User: The target is the calponin-homology (CH) domain-containing protein from Dracunculus medinensis.

Target sequence: MQADLLIAVKVANDFKTEAQQEILKLSDKINELQKRRHSSRRNALLHWAKKIIANQYSQLDVTNFSSDWADGRALCFLFSAFFPKKIDIIGNLNAEKCVELALKTGQEVGVSVNLSVPDFVREDRPDWTIIMKYILNVYYIVSDLGKYTNM

Starting minibinder: DDDDDDFDQFLPAYFKSEEEEDRALKKLKIAIKQFEEAMDDFPSGFNEKTSFRVVALLFSILKKLKKAVKDYLYVYEKRVSRHGDYFSYDD

Backbone model:
């Protein structure tokens, strides 16, 4: 009787300890999976933008959220796909003027993420995280417009 | 607009999958918290006064936790299967 109770208590305490250790492993696994999802989200948004831009200008292949955006052309073509009457892409604009045109268009259509020409035209390449944040905001704006069918 | 699968449907479907995943993750975090709160009543562990009812409650909480883990992993793997896990696109 006393020995059986002591064995049962030991088994229950071992079980508690094992479960607590499994919870810690689970927490680590969740963190790992969420990091991978962030990468998957980045790539999903990039695929969306890449496909849209290539439909506007098949020679422009966007493969990142950094150097491929630096001259403003990718962003201009992205906007032209959804707002062709608000942007007139002139093939001879330098990078600074191209970015200015794109950002002006963004402000006119409601992009709330504020970027500037130095965020794009740099000695080093643009910070991919701020570019991605901007493009995600563009996505939300155009997806809402698609719900109303007249833009 | 909902006639067939085109490129305009890819990203909305992806974000819908993320919403499903977030809901499953929230339930999982609640289940983890419920387990931890139940164990707070036994900081020194179980003793001879621990009743069968307490043990049964523990197994009930663990069963709910296992289901929440399974549901979260299922939704996660479904998203990866449908939309890919794009390891190769890092810059």
């Amino acid at each position: 009787m006393q020995a059986d109770l002591l064995i049962a208590v030991k088994v229950a305490n071992d079980f508690k300890t094992e479960a607590q250790q499994e919870i810690l492993k689970l927490s680590d696994k969740i963190n790992e999976l969420q990091k991978r999802r962030h990468s998957s989200r980045r790539n999903a948004l990039l695929h969306w933008a890449k496909k849209i831009i290539a439909n506007q200008y098949s020679q422009l292949d966007v493969t990142n959220f950094s150097s491929d955006w630096a001259d403003g052309r990718a962003l201009c073509f992205l906007f032209s796909a959804f707002f062709p009457k608000k942007i007139d892409i002139i093939g001879n604009l330098n990078a600074e003027k191209c970015v200015e045109l794109a950002l002006k268009t963004g402000q006119e259509v409601g992009v709330s993420v504020n970027l500037s020409v130095p965020d794009f035209v740099r000695e080093d390449r643009p910070d991919w995280t701020i570019i991605m944040k901007y493009i995600l905001n563009v996505y939300y704006i155009v997806s809402d417009l698609g719900k109303y069918t007249n833009m | 607009d909902d006639d067939d699968d085109d490129f305009d449907q890819f990203l909305p479907a992806y974000f819908k999958s993320e919403e499903e995943e977030d809901r499953a993750l929230k339930k999982l975090k609640i289940a983890i918290k419920q387990f931890e709160e139940a164990m707070d009543d036994f900081p020194s562990g179980f003793n001879e006064k621990t009743s069968f009812r307490v043990v049964a409650l523990l197994f009930s909480i663990l069963k709910k936790l296992k289901k929440a883990v399974k549901d979260y992993l299922y939704v996660y793997e479904k998203r990866v299967s449908r939309h890919g896990d794009y390891f190769s696109y890092d810059d």

Model: Every structure and binding effect described here is computed, not measured.

User: What does L28M+R79P do to the binder?

Model: Predicted affinity is far lower. L28 in helix 1 originally rests against target I30, and R79 in helix 2 against target R37. The variant cannot be placed reliably. Proline may disrupt helix 2, though this round does not separate the replacements.

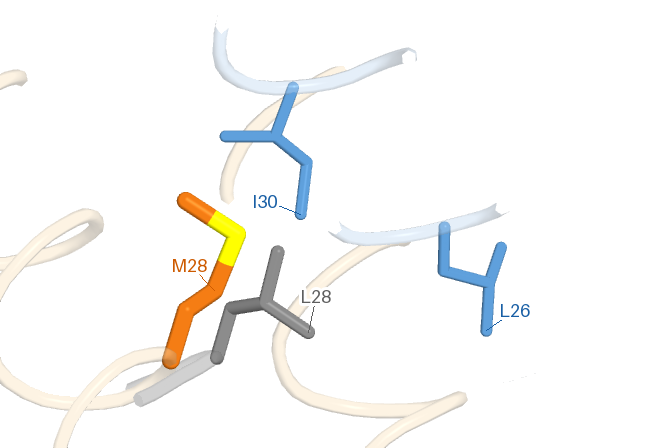
L28M beside target L26 and I30, with the old side chain gray, the new one orange and target residues blue. Here and below, any dashes link polar atoms that lie close in one sampled model; the discussion ignores those that don't recur across predictions.

User: And F10W+F35Y, both in helix 1?

Model: Predicted affinity is essentially unchanged, so the starting design stays. W10 keeps target A44 but loses H47. Y35 keeps target A19 and I23, trading contact with Q20 for a hydrogen bond to the target's K16 backbone. Gains and losses may cancel.

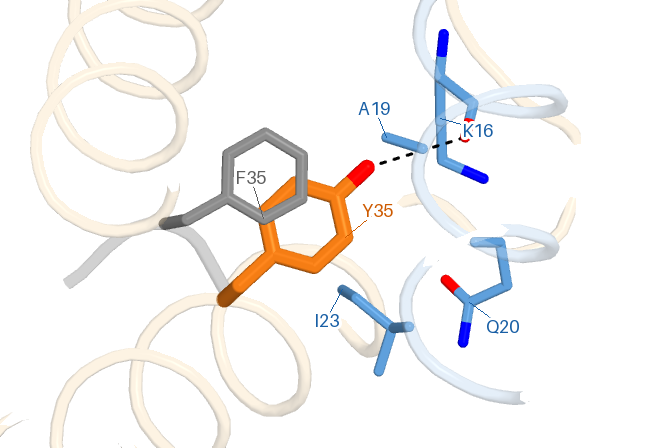
F35Y with target K16, A19, Q20 and I23.

User: What about L11F+E21L?

Model: This pair has much lower predicted affinity and no dependable pose. In the original helix 1, L11 nestles among target A44, L45, W48 and Y139, while E21 hydrogen-bonds to target Q34 and forms a salt bridge with R37. Leucine's side chain can make neither polar interaction.

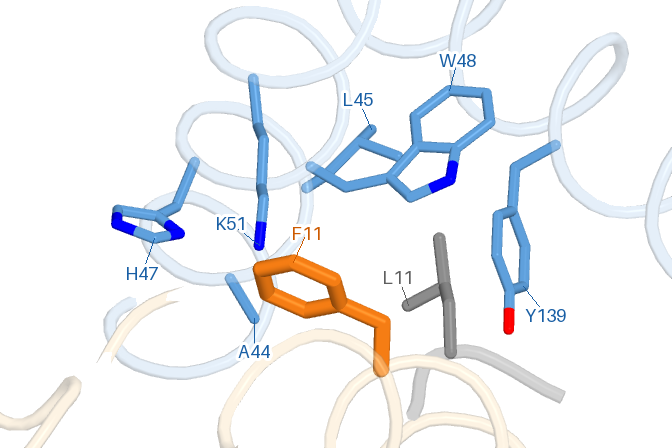
L11F with target A44, L45, W48 and Y139.

User: How does P12Q+E21M fare?

Model: Predicted affinity is lower, and the binder's placement is uncertain. Helix 1 gives up the proline lying against target Y139 and the charge that pairs with target R37. Either loss could matter.

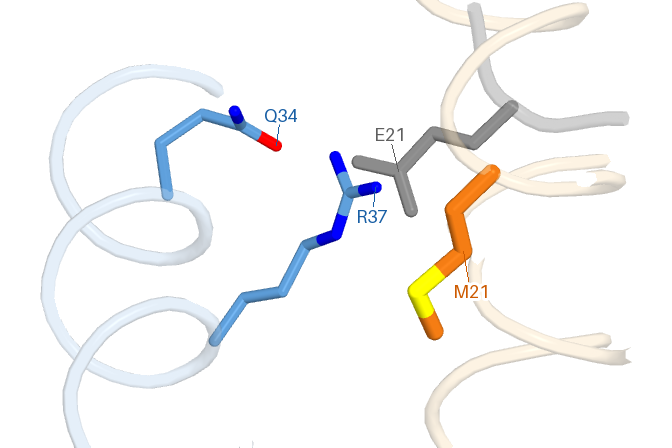
E21M with target Q34 and R37.

User: What happens with D4V?

Model: Predicted affinity is higher, making this the best design so far. Neither side chain at this early helix 1 position steadily touches the target, so direct contacts do not explain it. Elsewhere, binder Y14 gains a hydrogen bond to target S40, and binder V55 meets target A12.

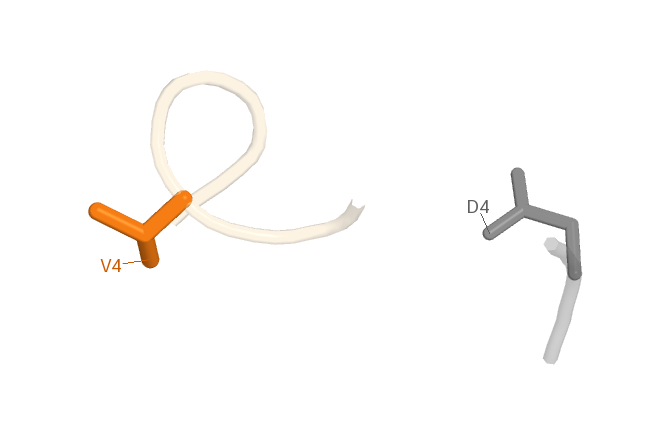
D4V, with the old binder overlaid on the new pose and no target residue near enough to draw.

User: With D4V carried forward, what does E21L+D91N do?

Model: It gives far lower predicted affinity. L21 still touches target R37, but the salt bridge and the hydrogen bond to target Q34 are gone. At the binder's tail, D91 has no steady contact and N91 only grazes target H47, so position 21 seems the likelier cause.

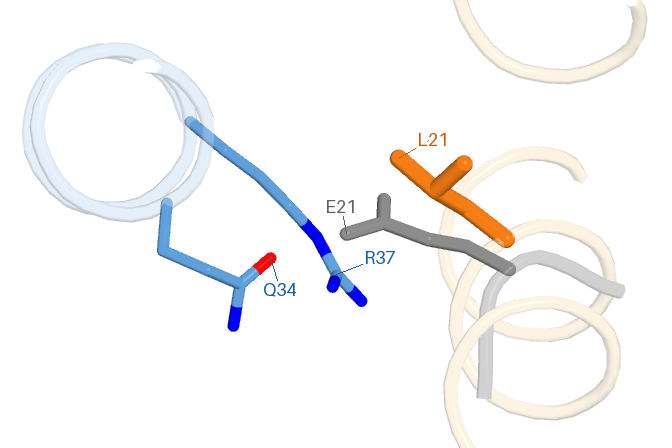
E21L with target Q34 and R37.

User: And L11F alone?

Model: Predicted affinity is lower. The ring keeps leucine's contacts with target A44, W48 and Y139 and adds L45. However, binder Y14 and E21 lose hydrogen bonds to target S40 and Q34, and binder F15 leaves target L136. The extra bulk may unsettle helix 1.

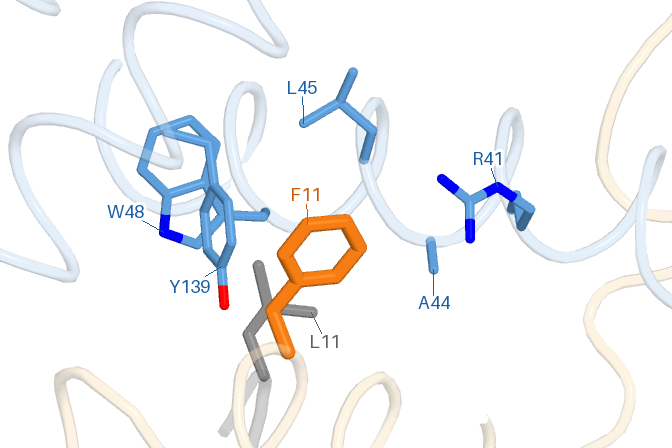
L11F with target R41, A44, L45, W48 and Y139.

User: What about D8L+L11F?

Model: This also has lower predicted affinity than the D4V design. In helix 1, D8 has no steady partner, and L8 only brushes target W48 and F82. F11 again reaches target L45, while binder E18 loses its salt bridge to target R37.

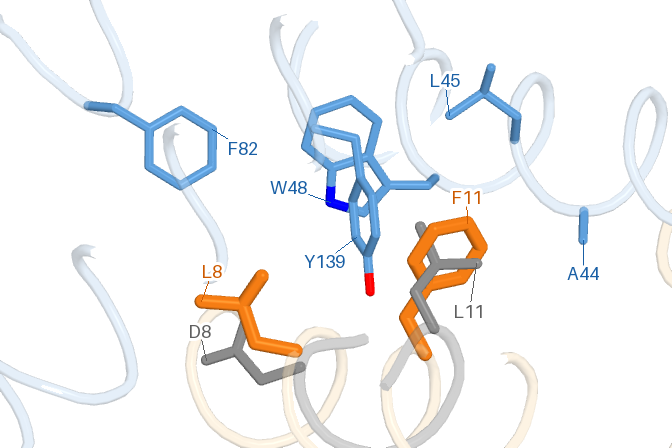
D8L+L11F with target A44, L45, W48, F82 and Y139.

User: What does Y72K do in helix 2?

Model: Predicted affinity comes out lower. Tyrosine lies against target L33 and hydrogen-bonds to Q34, whereas lysine scarcely reaches L33 and the binder shifts. The site seems to suit a ring with a polar tip better than a flexible, charged chain.

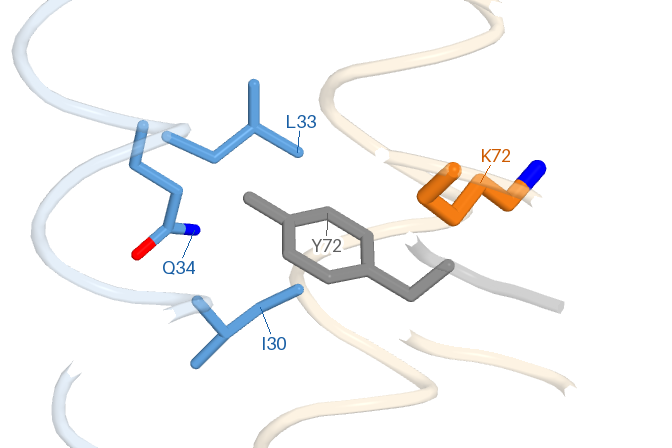
Y72K with target I30, L33 and Q34.

User: And F7D+Y76E?

Model: Predicted affinity is much lower. In helix 1, F7 leans on target K51, which D7 hardly touches. In helix 2, E76 still meets target L33 but lacks tyrosine's hydrogen bond to its backbone. Both smaller, acidic side chains may lack the necessary reach, but their effects are not separated.

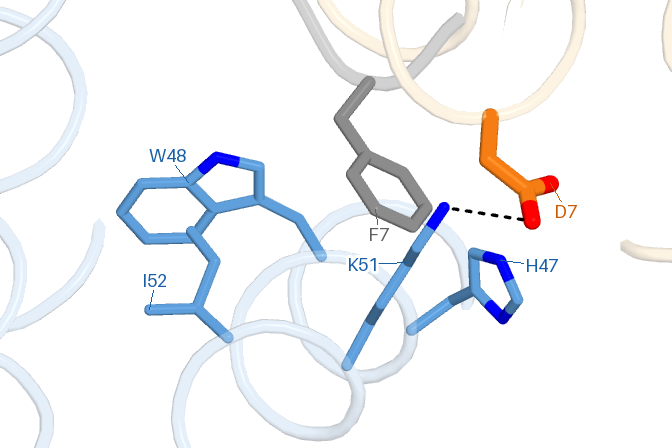
F7D with target H47, W48, K51 and I52.

User: How about D5L+Y72L?

Model: The result is far lower predicted affinity, with no trustworthy pose. Binder D5 in helix 1 has no steady contact to lose. Leucine at 72 cannot hydrogen-bond to target Q34, so losing the tyrosine is a plausible cause.

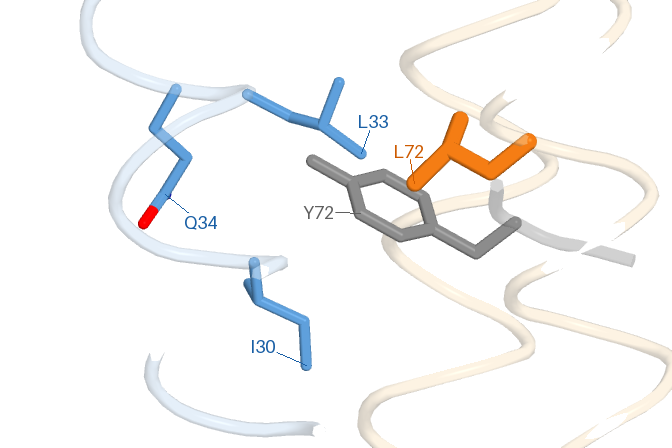
Y72L with target I30, L33 and Q34.

User: What comes of L11F+E21P?

Model: Predicted affinity is again far lower, and the new contacts cannot be read reliably. Besides the enlarged side chain at 11, proline removes the group that bonds to target Q34 and R37 and may kink helix 1.

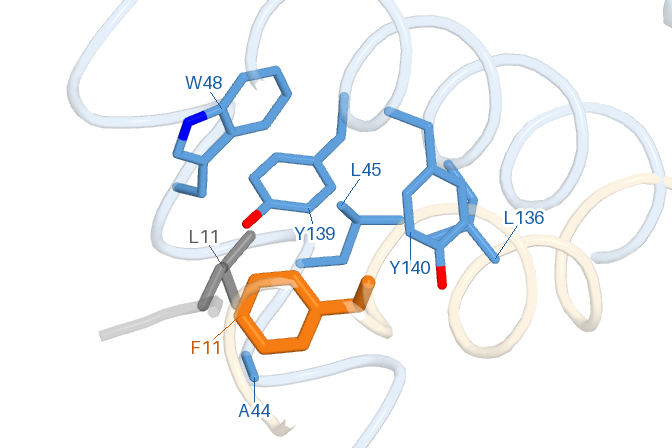
L11F overlaid on the earlier design's pose, with target A44, L45, W48, L136, Y139 and Y140.

User: And P12F+D91N?

Model: Predicted affinity is higher, and both join D4V in the best design so far. Where P12 only skims target Y139, F12 sits against target L145 and Y148, and binder F15 also reaches L145. Position 91 has no steady contact before or after. The wider hydrophobic patch probably explains the gain, though P12F is not tested alone.

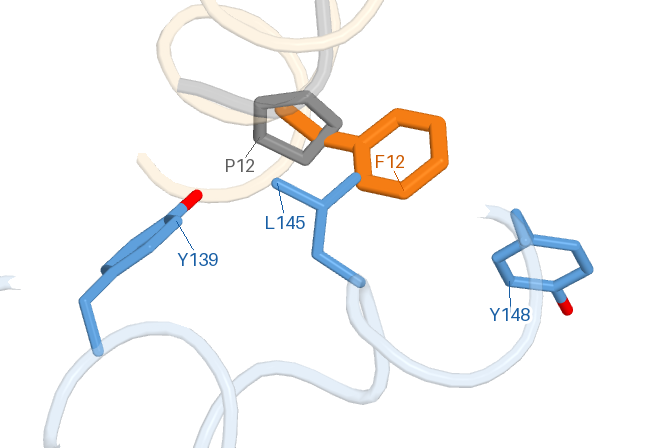
P12F with target Y139, L145 and Y148.

User: What does F15M+E21M do to that design?

Model: It makes predicted affinity much lower and leaves the pose unresolved. Binder F15 in helix 1 sits among target L45, L136, Y139 and L145, a patch that flexible methionine may fill less well. E21's bonds to target Q34 and R37 are given up too.

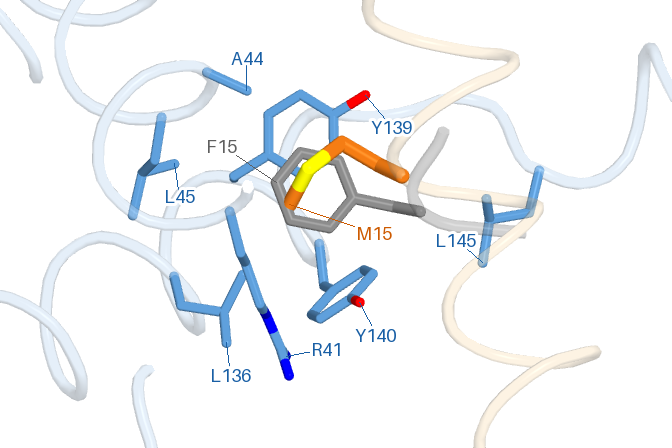
F15M with target L45, L136, Y139 and L145.

User: What about V55I+V80E in helix 2?

Model: Predicted affinity is higher, so both are carried forward. I55 touches target A12 as valine does, and position 80 swaps a glancing contact with target R36 for one with S40. These small changes do not clearly explain the gain. Farther away, binder D8 gains a salt bridge to target K51, and binder F12 a backbone hydrogen bond to target Y139.

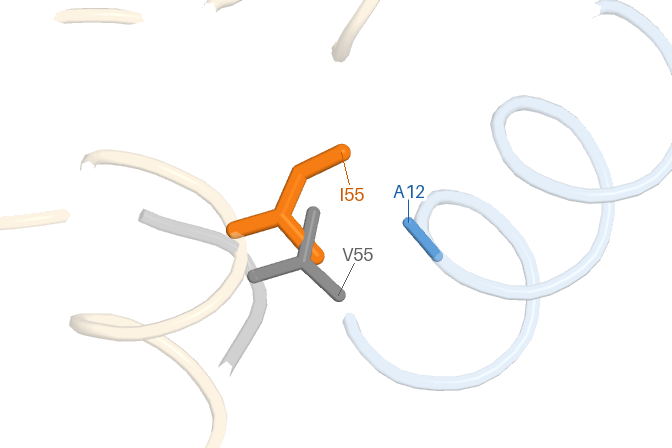
V55I with target A12.

User: How does L11F fare on this background?

Model: Its predicted affinity is lower. F11 keeps target A44 and W48 but exchanges Y139 for H47. Binder F15 and K16 lose contact with target L145 and Y148, respectively, again suggesting that the ring disturbs its neighbours.

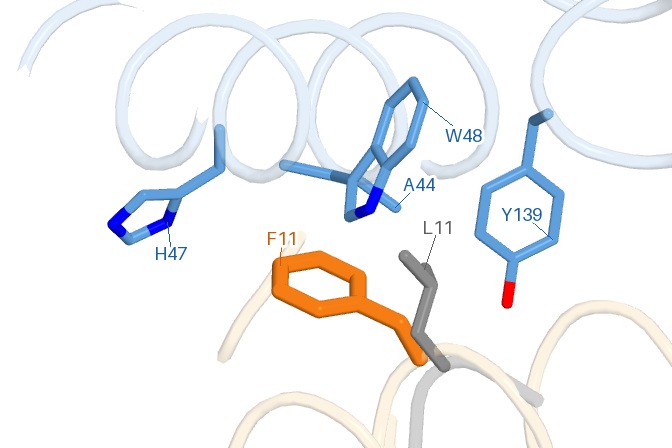
L11F with target A44, H47, W48 and Y139.

User: And L11F+R79H?

Model: Predicted affinity is far lower. H79 rests on target R37, replacing a positive charge close to that arginine, and F11 adds target H47 and a backbone hydrogen bond to Y139. Yet binder F12 loses target L145 and Y148, and binder D8 its salt bridge to target K51. Those losses may outweigh the local gains.

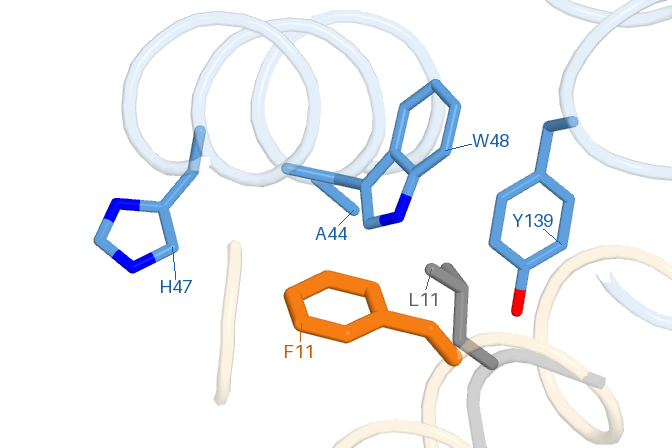
L11F with target A44, H47, W48 and Y139.

User: Which design is best overall?

Model: D4V+P12F+V55I+V80E+D91N, which has a confidently modelled interface and far higher predicted affinity than the start.

Its sequence: DDDVDDFDQFLFAYFKSEEEEDRALKKLKIAIKQFEEAMDDFPSGFNEKTSFRVIALLFSILKKLKKAVKDYLYVYEKRESRHGDYFSYDN

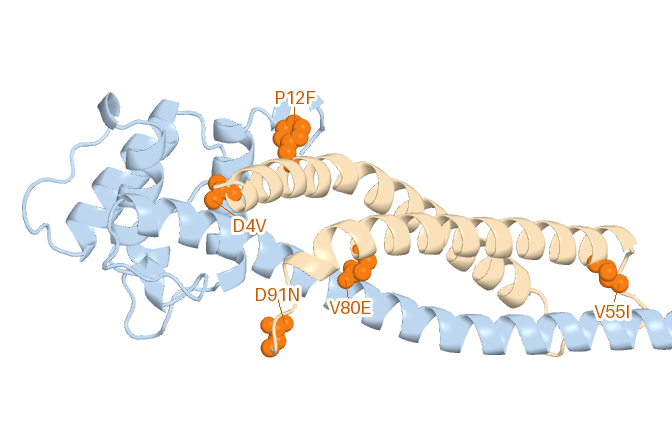
The whole final complex, with the target pale blue, the binder pale orange and side chains that differ from the start as orange spheres.

User: What does this target want from a binder?

Model: The predictions favor a hydrophobic face on helix 1: leucine at 11 against target A44, W48 and Y139, and phenylalanines at 7 by target K51, at 12 by target L145 and Y148, and at 15 by target L136 and Y139. They also favor glutamate at 21 for target Q34 and R37, and tyrosines at 72 and 76 for hydrogen bonds to target Q34 and the L33 backbone. Of these positions, only 11 and 72 are tested alone. Valine at 4 is favored too, without a direct contact to explain it.

The predictions argue against phenylalanine at 11, against removing E21's charge or those tyrosines, and, more tentatively, against new prolines within the helices. An added contact is best judged alongside what the rest of the interface loses.